# Antibody Fv edits against a DUF86 domain-containing protein

Target, a DUF86 domain-containing protein: MDENRVLRIIDKIDKYLDELNSIIPKTYDEYEISISYKRACERLLQISLESVLDICNLLISSLKLGLPSDEEDGFKKLAAKKIISEKMRLKLIEMKKMRNVLVHRYGEIKDAEVYDSLTENLEDFETFKEEILKFLKRK

Starting Fv: VH: QITLKESGPTLVKPTQTLTLTCTFSGFSLAKGGVAVSWIRQPPGKALEWLASIWSINLNLYNPSLKSRLTVTKDTSKNQVVLTMTNMDPVDTATYYCAREKSWSFDYWGQGTLVTVSS VL: DIQMTQSPSSLSTSVGDRVTITCRASQDVADWFAWYQQKPGKAPKLLIYDADTLQSGVASRFSGSGSGTDFTFTISSLQPEDVATYFCQQGFSESDTFGQGTKLEIK

Modelled complex:
Amino acid sequence: MDENRVLRIIDKIDKYLDELNSIIPKTYDEYEISISYKRACERLLQISLESVLDICNLLISSLKLGLPSDEEDGFKKLAAKKIISEKMRLKLIEMKKMRNVLVHRYGEIKDAEVYDSLTENLEDFETFKEEILKFLKRK
Amino acid sequence: QITLKESGPTLVKPTQTLTLTCTFSGFSLAKGGVAVSWIRQPPGKALEWLASIWSINLNLYNPSLKSRLTVTKDTSKNQVVLTMTNMDPVDTATYYCAREKSWSFDYWGQGTLVTVSS
Amino acid sequence: DIQMTQSPSSLSTSVGDRVTITCRASQDVADWFAWYQQKPGKAPKLLIYDADTLQSGVASRFSGSGSGTDFTFTISSLQPEDVATYFCQQGFSESDTFGQGTKLEIK
């Protein structure tokens, strides 16, 4: 398994989260009035979520865990191999739902939903990274 | 300083619905990374996890009790509410709320004894 | 559900003695595993998380080891204030489960 590829994606997540933390307005009212901050936050959130999913897919492929029937089956394979906890598996399902909202609902994206995710999901990215790094240290 | 405290009735009759409130301070469910969980302990018996609620739309329930349990939150009041329907004398226990972080329970309330009796 | 089986169910020993308690999980839980202390009439207190990491503010005479299915909790030199019930917990699965507890007493 090519650990360096996983670490490079983690570095990308760190950069995206740093950028998000520097631009997320402190209140929803400030967020709502700035089109440029809204577009930047949406994009940074989307690519951060996609990077989490990329790590999952890379581990499934490089560890030869078998072709998953869908993304959620992929998360189940990771939990079965103790790469992530079952609780993290459930959090990844919620992260996938948010990614799908950002990808599939352009023009109809609800600004409050995105802002809530920006405030609620950032610490979950750190928890995901901690579980992956713990797995890599066990190897 | 992180604290949690359970409140609600201490006596309920069989078939009634139990409602318990956990009021906490020193942390927030609005930021993620933690949960508030409900755990009960019948007198002299093992701890039994009931439910957990996270800042995101993720509520977890003990599968053997799922049809009877609902957990909700009020993030602005730092409160979590457990509802348990169709109470039975076997549900007599001390009910705790606790903070879950990194998949363990690092802070606990003092607990409240709920007795189910006619 | 992942069943957690502790051994022994009770233990009586002397101040200064080494105490060992074991816990077996019915499935592999890796290191998502914790130990708690509970004194009569009190809420549980977290002692050890991630199988072997000491919680902040917990005395260094407490330690944990193991991974997967077999876990061990140790008190290196029993003190009078350590009289309590000790129990294990797995946090891997979506349904947290606890051991039945080990009651520790002083002779």

The structures were modeled, so read every effect on binding as a prediction rather than a measurement.

## The heavy loops and light-chain aspartates

Round 1 combined H:S55T, H:L58V and H:L60V (H: and L: mark the heavy and light chains, target residues have no prefix, and numbering is sequential along each chain). Flag on this trio: a large predicted affinity loss. In CDR-H2, H:L58 had rested against target L90, with H:L60 grazing L90 and H:S55 grazing E120. Shorter valines may have fallen short of L90, but the variant could not be placed reliably. The starting Fv remained the current lead.

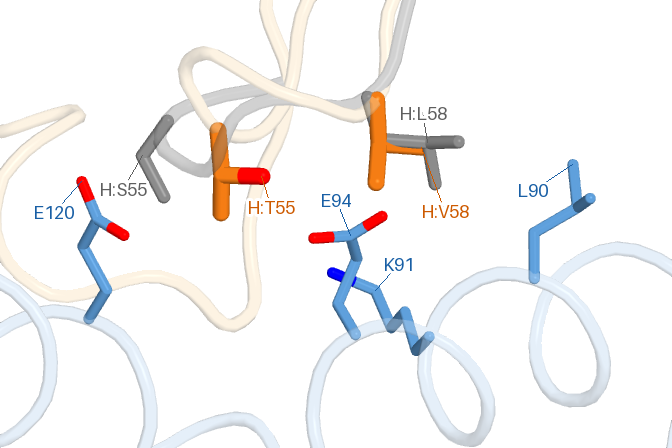
H:L58V and H:S55T are shown near target L90, K91, E94 and E120, with old side chains gray, new ones orange and target residues blue. Only one of the repeated predictions is pictured each time, with dashes for its possible hydrogen bonds; the discussion ignores those that don't recur across predictions.

Looking at round 2's H:G33L, H:W103A and L:D50P, the computed binding verdict was strongly unfavorable. H:W103 had hydrogen-bonded to S85 and E131 and leaned on K87 and K91, L:D50 had formed a salt bridge with K134, and H:G33 had skimmed E123 and D124. Alanine and proline cannot supply those polar side-chain bonds, though without a trustworthy pose the cause stayed open.

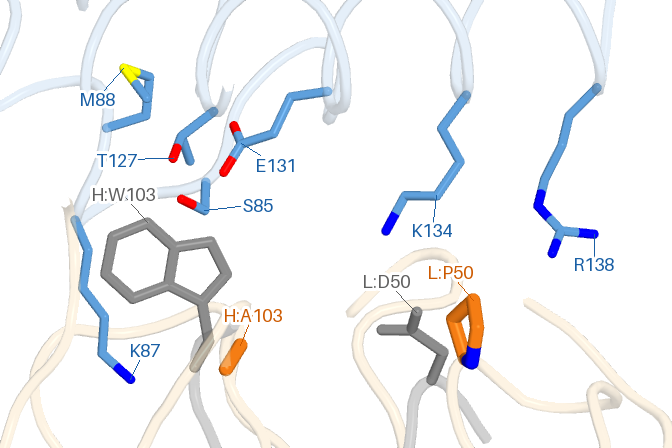
H:W103A and L:D50P are shown with target S85, K87, E131 and K134.

Round 3 looked at H:L58N and L:D28K. Predicted call: much weaker binding. Asparagine replaced the hydrophobic partner of L90, and lysine brought positive charge to a position that had touched K82. Either mismatch could have hurt, but the new contacts were too uncertain to read.

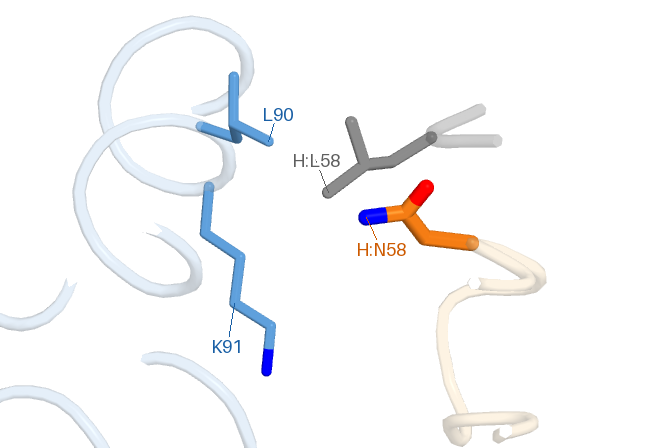
H:L58N is shown beside target L90 and K91.

## Around target K87 and E120

Flag on round 4's H:S55K, H:E100Q and L:D31Y: a predicted affinity gain. Where serine had only brushed E120, H:K55 reached D116 for a salt bridge and hydrogen-bonded to its backbone and to T119. H:Q100 gave up the salt bridge to K87, while L:Y31 lay against K134 and R138 without the former charge pairing. Elsewhere, H:I56 met E120, H:W103 met T127, and the L:G91 backbone bonded to K87. The additions apparently outweighed the lost bridges, and all three edits entered the current lead.

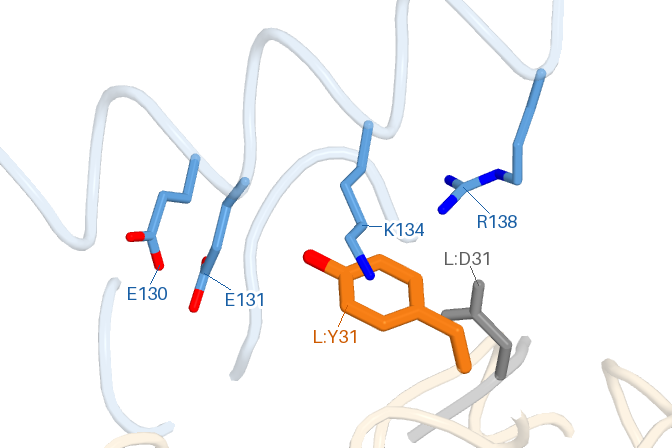
L:D31Y is shown with target E130, E131, K134 and R138.

Looking at H:G33R, L:A30D and L:S93K in round 5, the modeled verdict was heavily unfavorable. The backbones of H:G33 and L:S93 had bonded to E120 and K87 respectively, and L:A30 had sat against K82. No dependable pose emerged. Crowding by arginine or repulsion between the new lysine and K87 were plausible but unconfirmed causes.

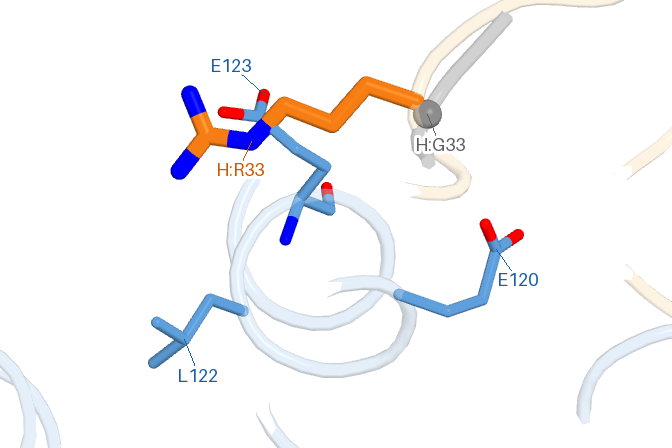
H:G33R is shown near target E120, L122 and E123, with the variant laid onto the earlier design's pose.

Round 6 tried H:Q100W and L:G91Q. Predicted call: sharply reduced binding. Tryptophan pressed against K87, which glutamine had hardly reached, and L:Q91 kept the backbone bond to that lysine. However, H:W103 lost its hydrogen bond to S85. Adding bulk around K87 from both chains may have disturbed the neighboring fit.

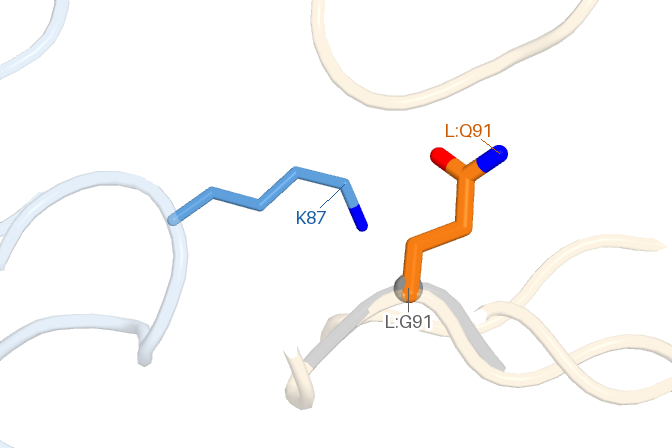
L:G91Q is shown beside target K87.

Flag on H:A30G and H:G32N in round 7: predicted affinity about unchanged. H:G30 stayed marginal near T119, like the alanine, and also skimmed E120. H:N32 turned a glancing contact with E123 into closer packing. That extra contact seemed to buy little, and neither edit was kept.

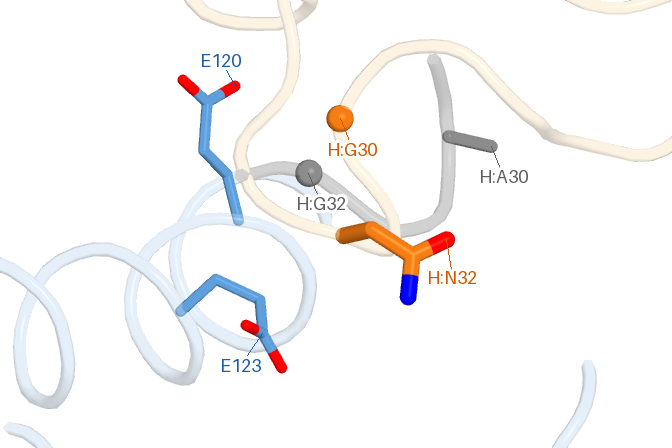
H:G32N and H:A30G are shown near target E120 and E123, with the old binder laid onto the new pose.

## CDR-H3 and the surrounding loops

Looking at round 8's H:W103N and L:Y31D, the predicted binding verdict was favorable. Tryptophan had bonded to S85 and E131 and covered K87, M88, K91 and T127, whereas asparagine made only faint contact. L:D31 recovered its salt bridges with K134 and R138. Meanwhile, H:K55 lost its D116 bridge but met E120, H:L60 eased off L90, and the L:E94 backbone bonded to E86. Restored charge pairing may have offset the lost packing, although neither edit was tested alone. Both were carried forward.

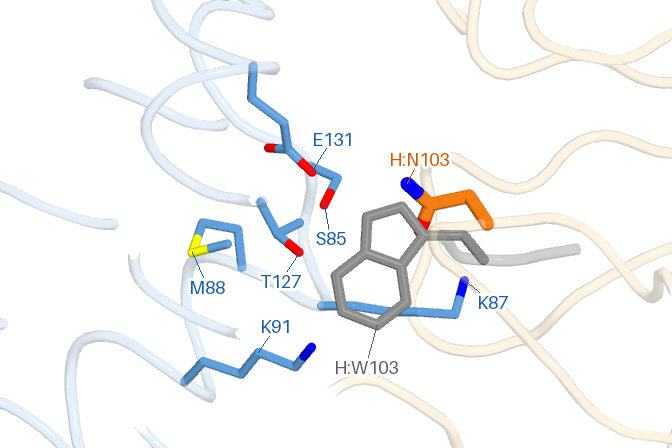
H:W103N is shown among target S85, K87, M88, K91, T127 and E131.

Round 9 looked at H:K55S and H:S102K. Predicted call: enhanced binding. Returning to H:S55 removed the bonds to D116 and T119, leaving a light touch on E120. H:K102 just reached E130, where serine had lacked any consistent partner. H:N103 gained a hydrogen bond to S85, while H:I56 packing on E120 and the bridge from L:E94 to R89 disappeared. The S85 bond or attraction to acidic E130 may have helped, but the contacts explained the gain poorly. This became the current lead.

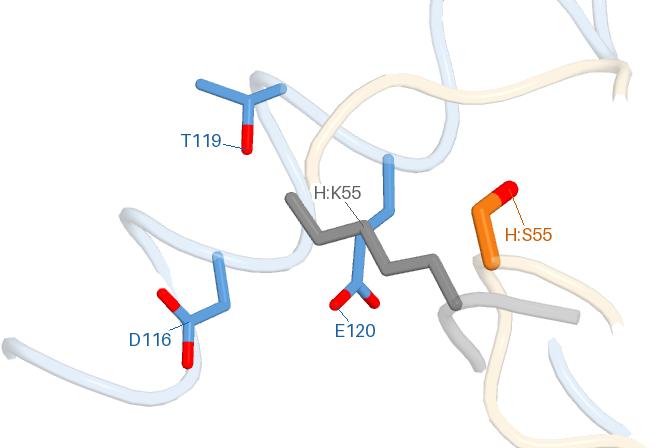
H:K55S is shown with target D116, T119 and E120.

## The heavy chain and the acidic stretch

Flag on round 10's H:G32A and H:L60F: a steep drop in predicted affinity. Glycine had hovered near T119, E120 and E123, while alanine made a main-chain hydrogen bond with E120 and contacted N121 and D124. Phenylalanine settled onto L90, which H:L60 had only grazed. These richer contacts did not explain the loss.

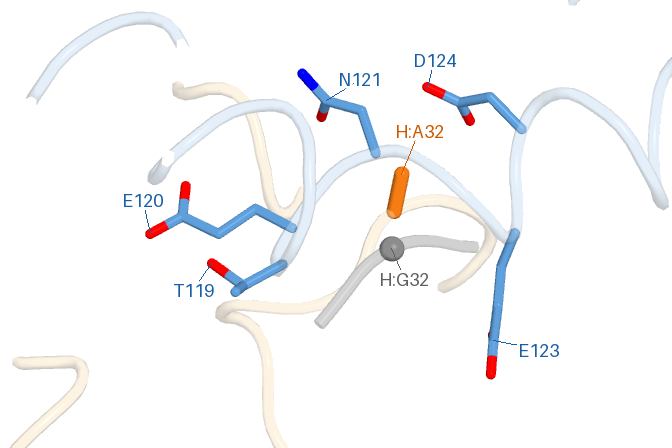
H:G32A is shown with target T119, E120, N121, E123 and D124.

Looking at H:G32R, H:N57Y and L:G91E in round 11, the computed verdict was strongly unfavorable. Arginine, like the glycine, scarcely engaged E123. H:Y57 exchanged a faint E120 contact for a hydrogen bond to D116. L:E91 lost the backbone bond to K87, and H:N103 lost its S85 bond. Although glutamate complements lysine in charge, both replacements of L:G91 accompanied a broken S85 bond, suggesting limited room there.

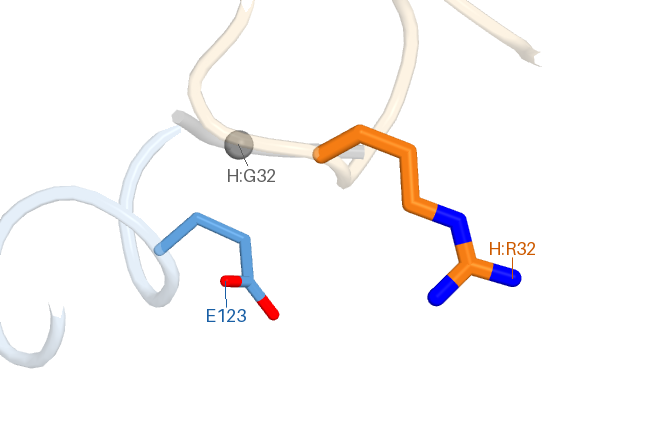
H:G32R is shown near target E123, with the old binder laid onto the new pose.

## CDR-L1 and the basic patches

Round 12 tried H:S55G, H:N103D and L:D31Y. Predicted call: essentially no effect on binding. Glycine skimmed E120 as serine had. H:D103 traded the S85 bond for a salt bridge with K87, but sat near the similarly charged E131. L:Y31 again offered K134 and R138 packing without salt bridges, while E120 gained a backbone bond from H:I56 and a bridge from H:K73. Gains and losses plausibly canceled, and the current lead stood.

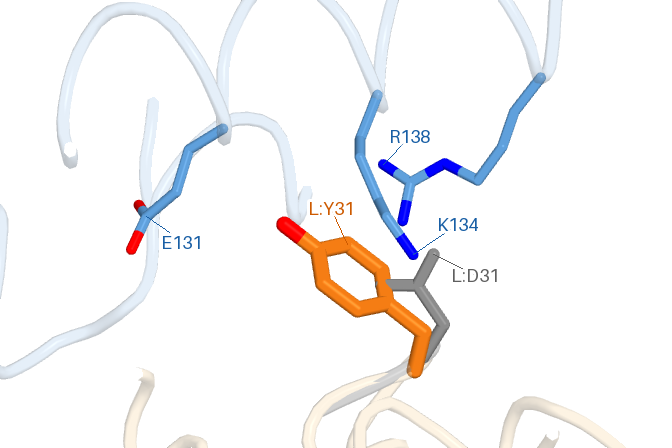
L:D31Y is shown beside target E131, K134 and R138.

Flag on L:W32V and L:S93Y in round 13: a large predicted affinity loss. Tryptophan had spanned K82, I84, S85 and E131, but valine held no lasting contact. Packing of L:A30 on K82 and L:D31 on K134 also went, as did the bond from H:N103 to S85. L:Y93 kept the backbone bond to K87 and added contact with E86, and L:F92 reached I84. Removing the broad indole ring therefore looked the likelier cause, though it was not isolated.

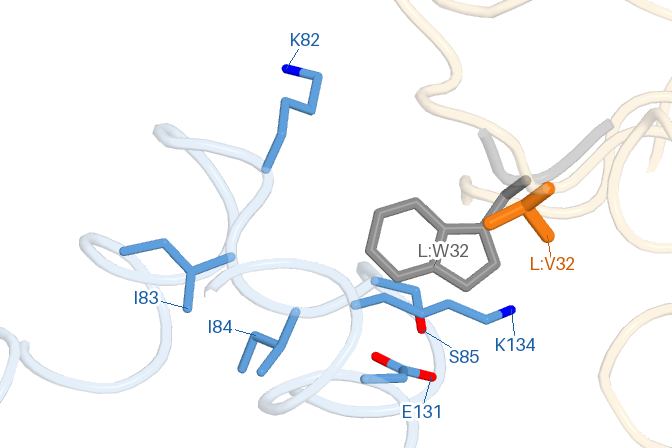
L:W32V is shown with target K82, I84, S85, E131 and K134.

Looking at round 14's H:I56N and L:A30K, the modeled binding verdict was severely unfavorable. H:I56 had rested on target E94, and L:A30 on K82. The variant had no reliable placement, so lost nonpolar packing and repulsion between lysines remained guesses.

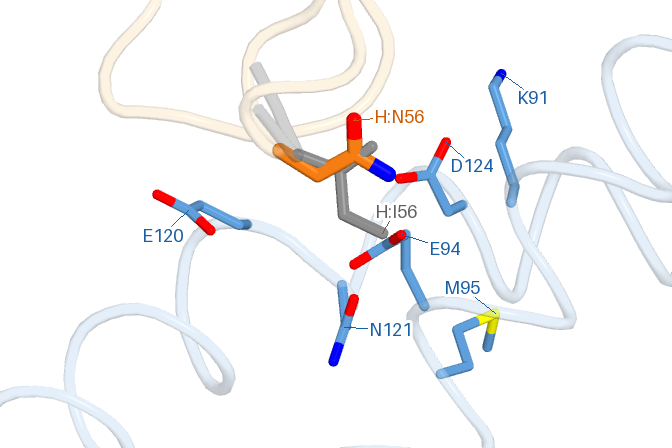
H:I56N is shown near target K91, E94, M95 and E120, with the variant laid onto the earlier design's pose.

## What this target wants from a binder

The best design came from round 9 and was predicted to bind far better than the start. It retained H:E100Q, H:S102K and H:W103N, with H:S55 and L:D31 back at their starting identities.

Its sequence: VH: QITLKESGPTLVKPTQTLTLTCTFSGFSLAKGGVAVSWIRQPPGKALEWLASIWSINLNLYNPSLKSRLTVTKDTSKNQVVLTMTNMDPVDTATYYCARQKKNSFDYWGQGTLVTVSS VL: DIQMTQSPSSLSTSVGDRVTITCRASQDVADWFAWYQQKPGKAPKLLIYDADTLQSGVASRFSGSGSGTDFTFTISSLQPEDVATYFCQQGFSESDTFGQGTKLEIK

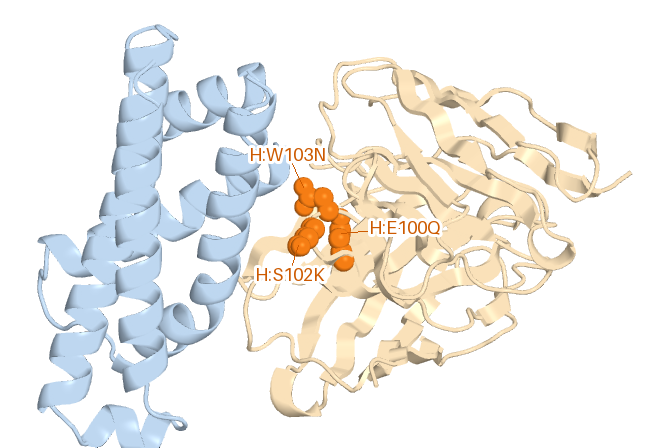
The whole final complex is shown with the target pale blue, the binder pale orange and side chains differing from the start as orange spheres.

The predictions favored a light-chain grip on target K82 through K87. Aromatic L:W32 and L:F92 supplied broad packing, L:D28 and small L:A30 met K82, and L:G91 through L:S93 contributed backbone hydrogen bonds. Aspartates matched the basic residues: L:D31 with K134 and R138, L:D50 with K134, and L:D96 with K87.

On the heavy chain, the favored design set hydrophobic H:W54, H:I56 and H:L58 against target K91, E94 and L90 respectively. Compact, polar H:N103 bonded to S85, so a large ring appeared dispensable there.

Because edits came in groups, the cautions are tentative. The predictions disfavored sets that shrank L:W32 or H:L58, made H:I56 polar, placed lysine beside K82, or enlarged L:G91 or H:G33. They favored preserving the fit around S85 and K87 over simply adding contacts at the edge.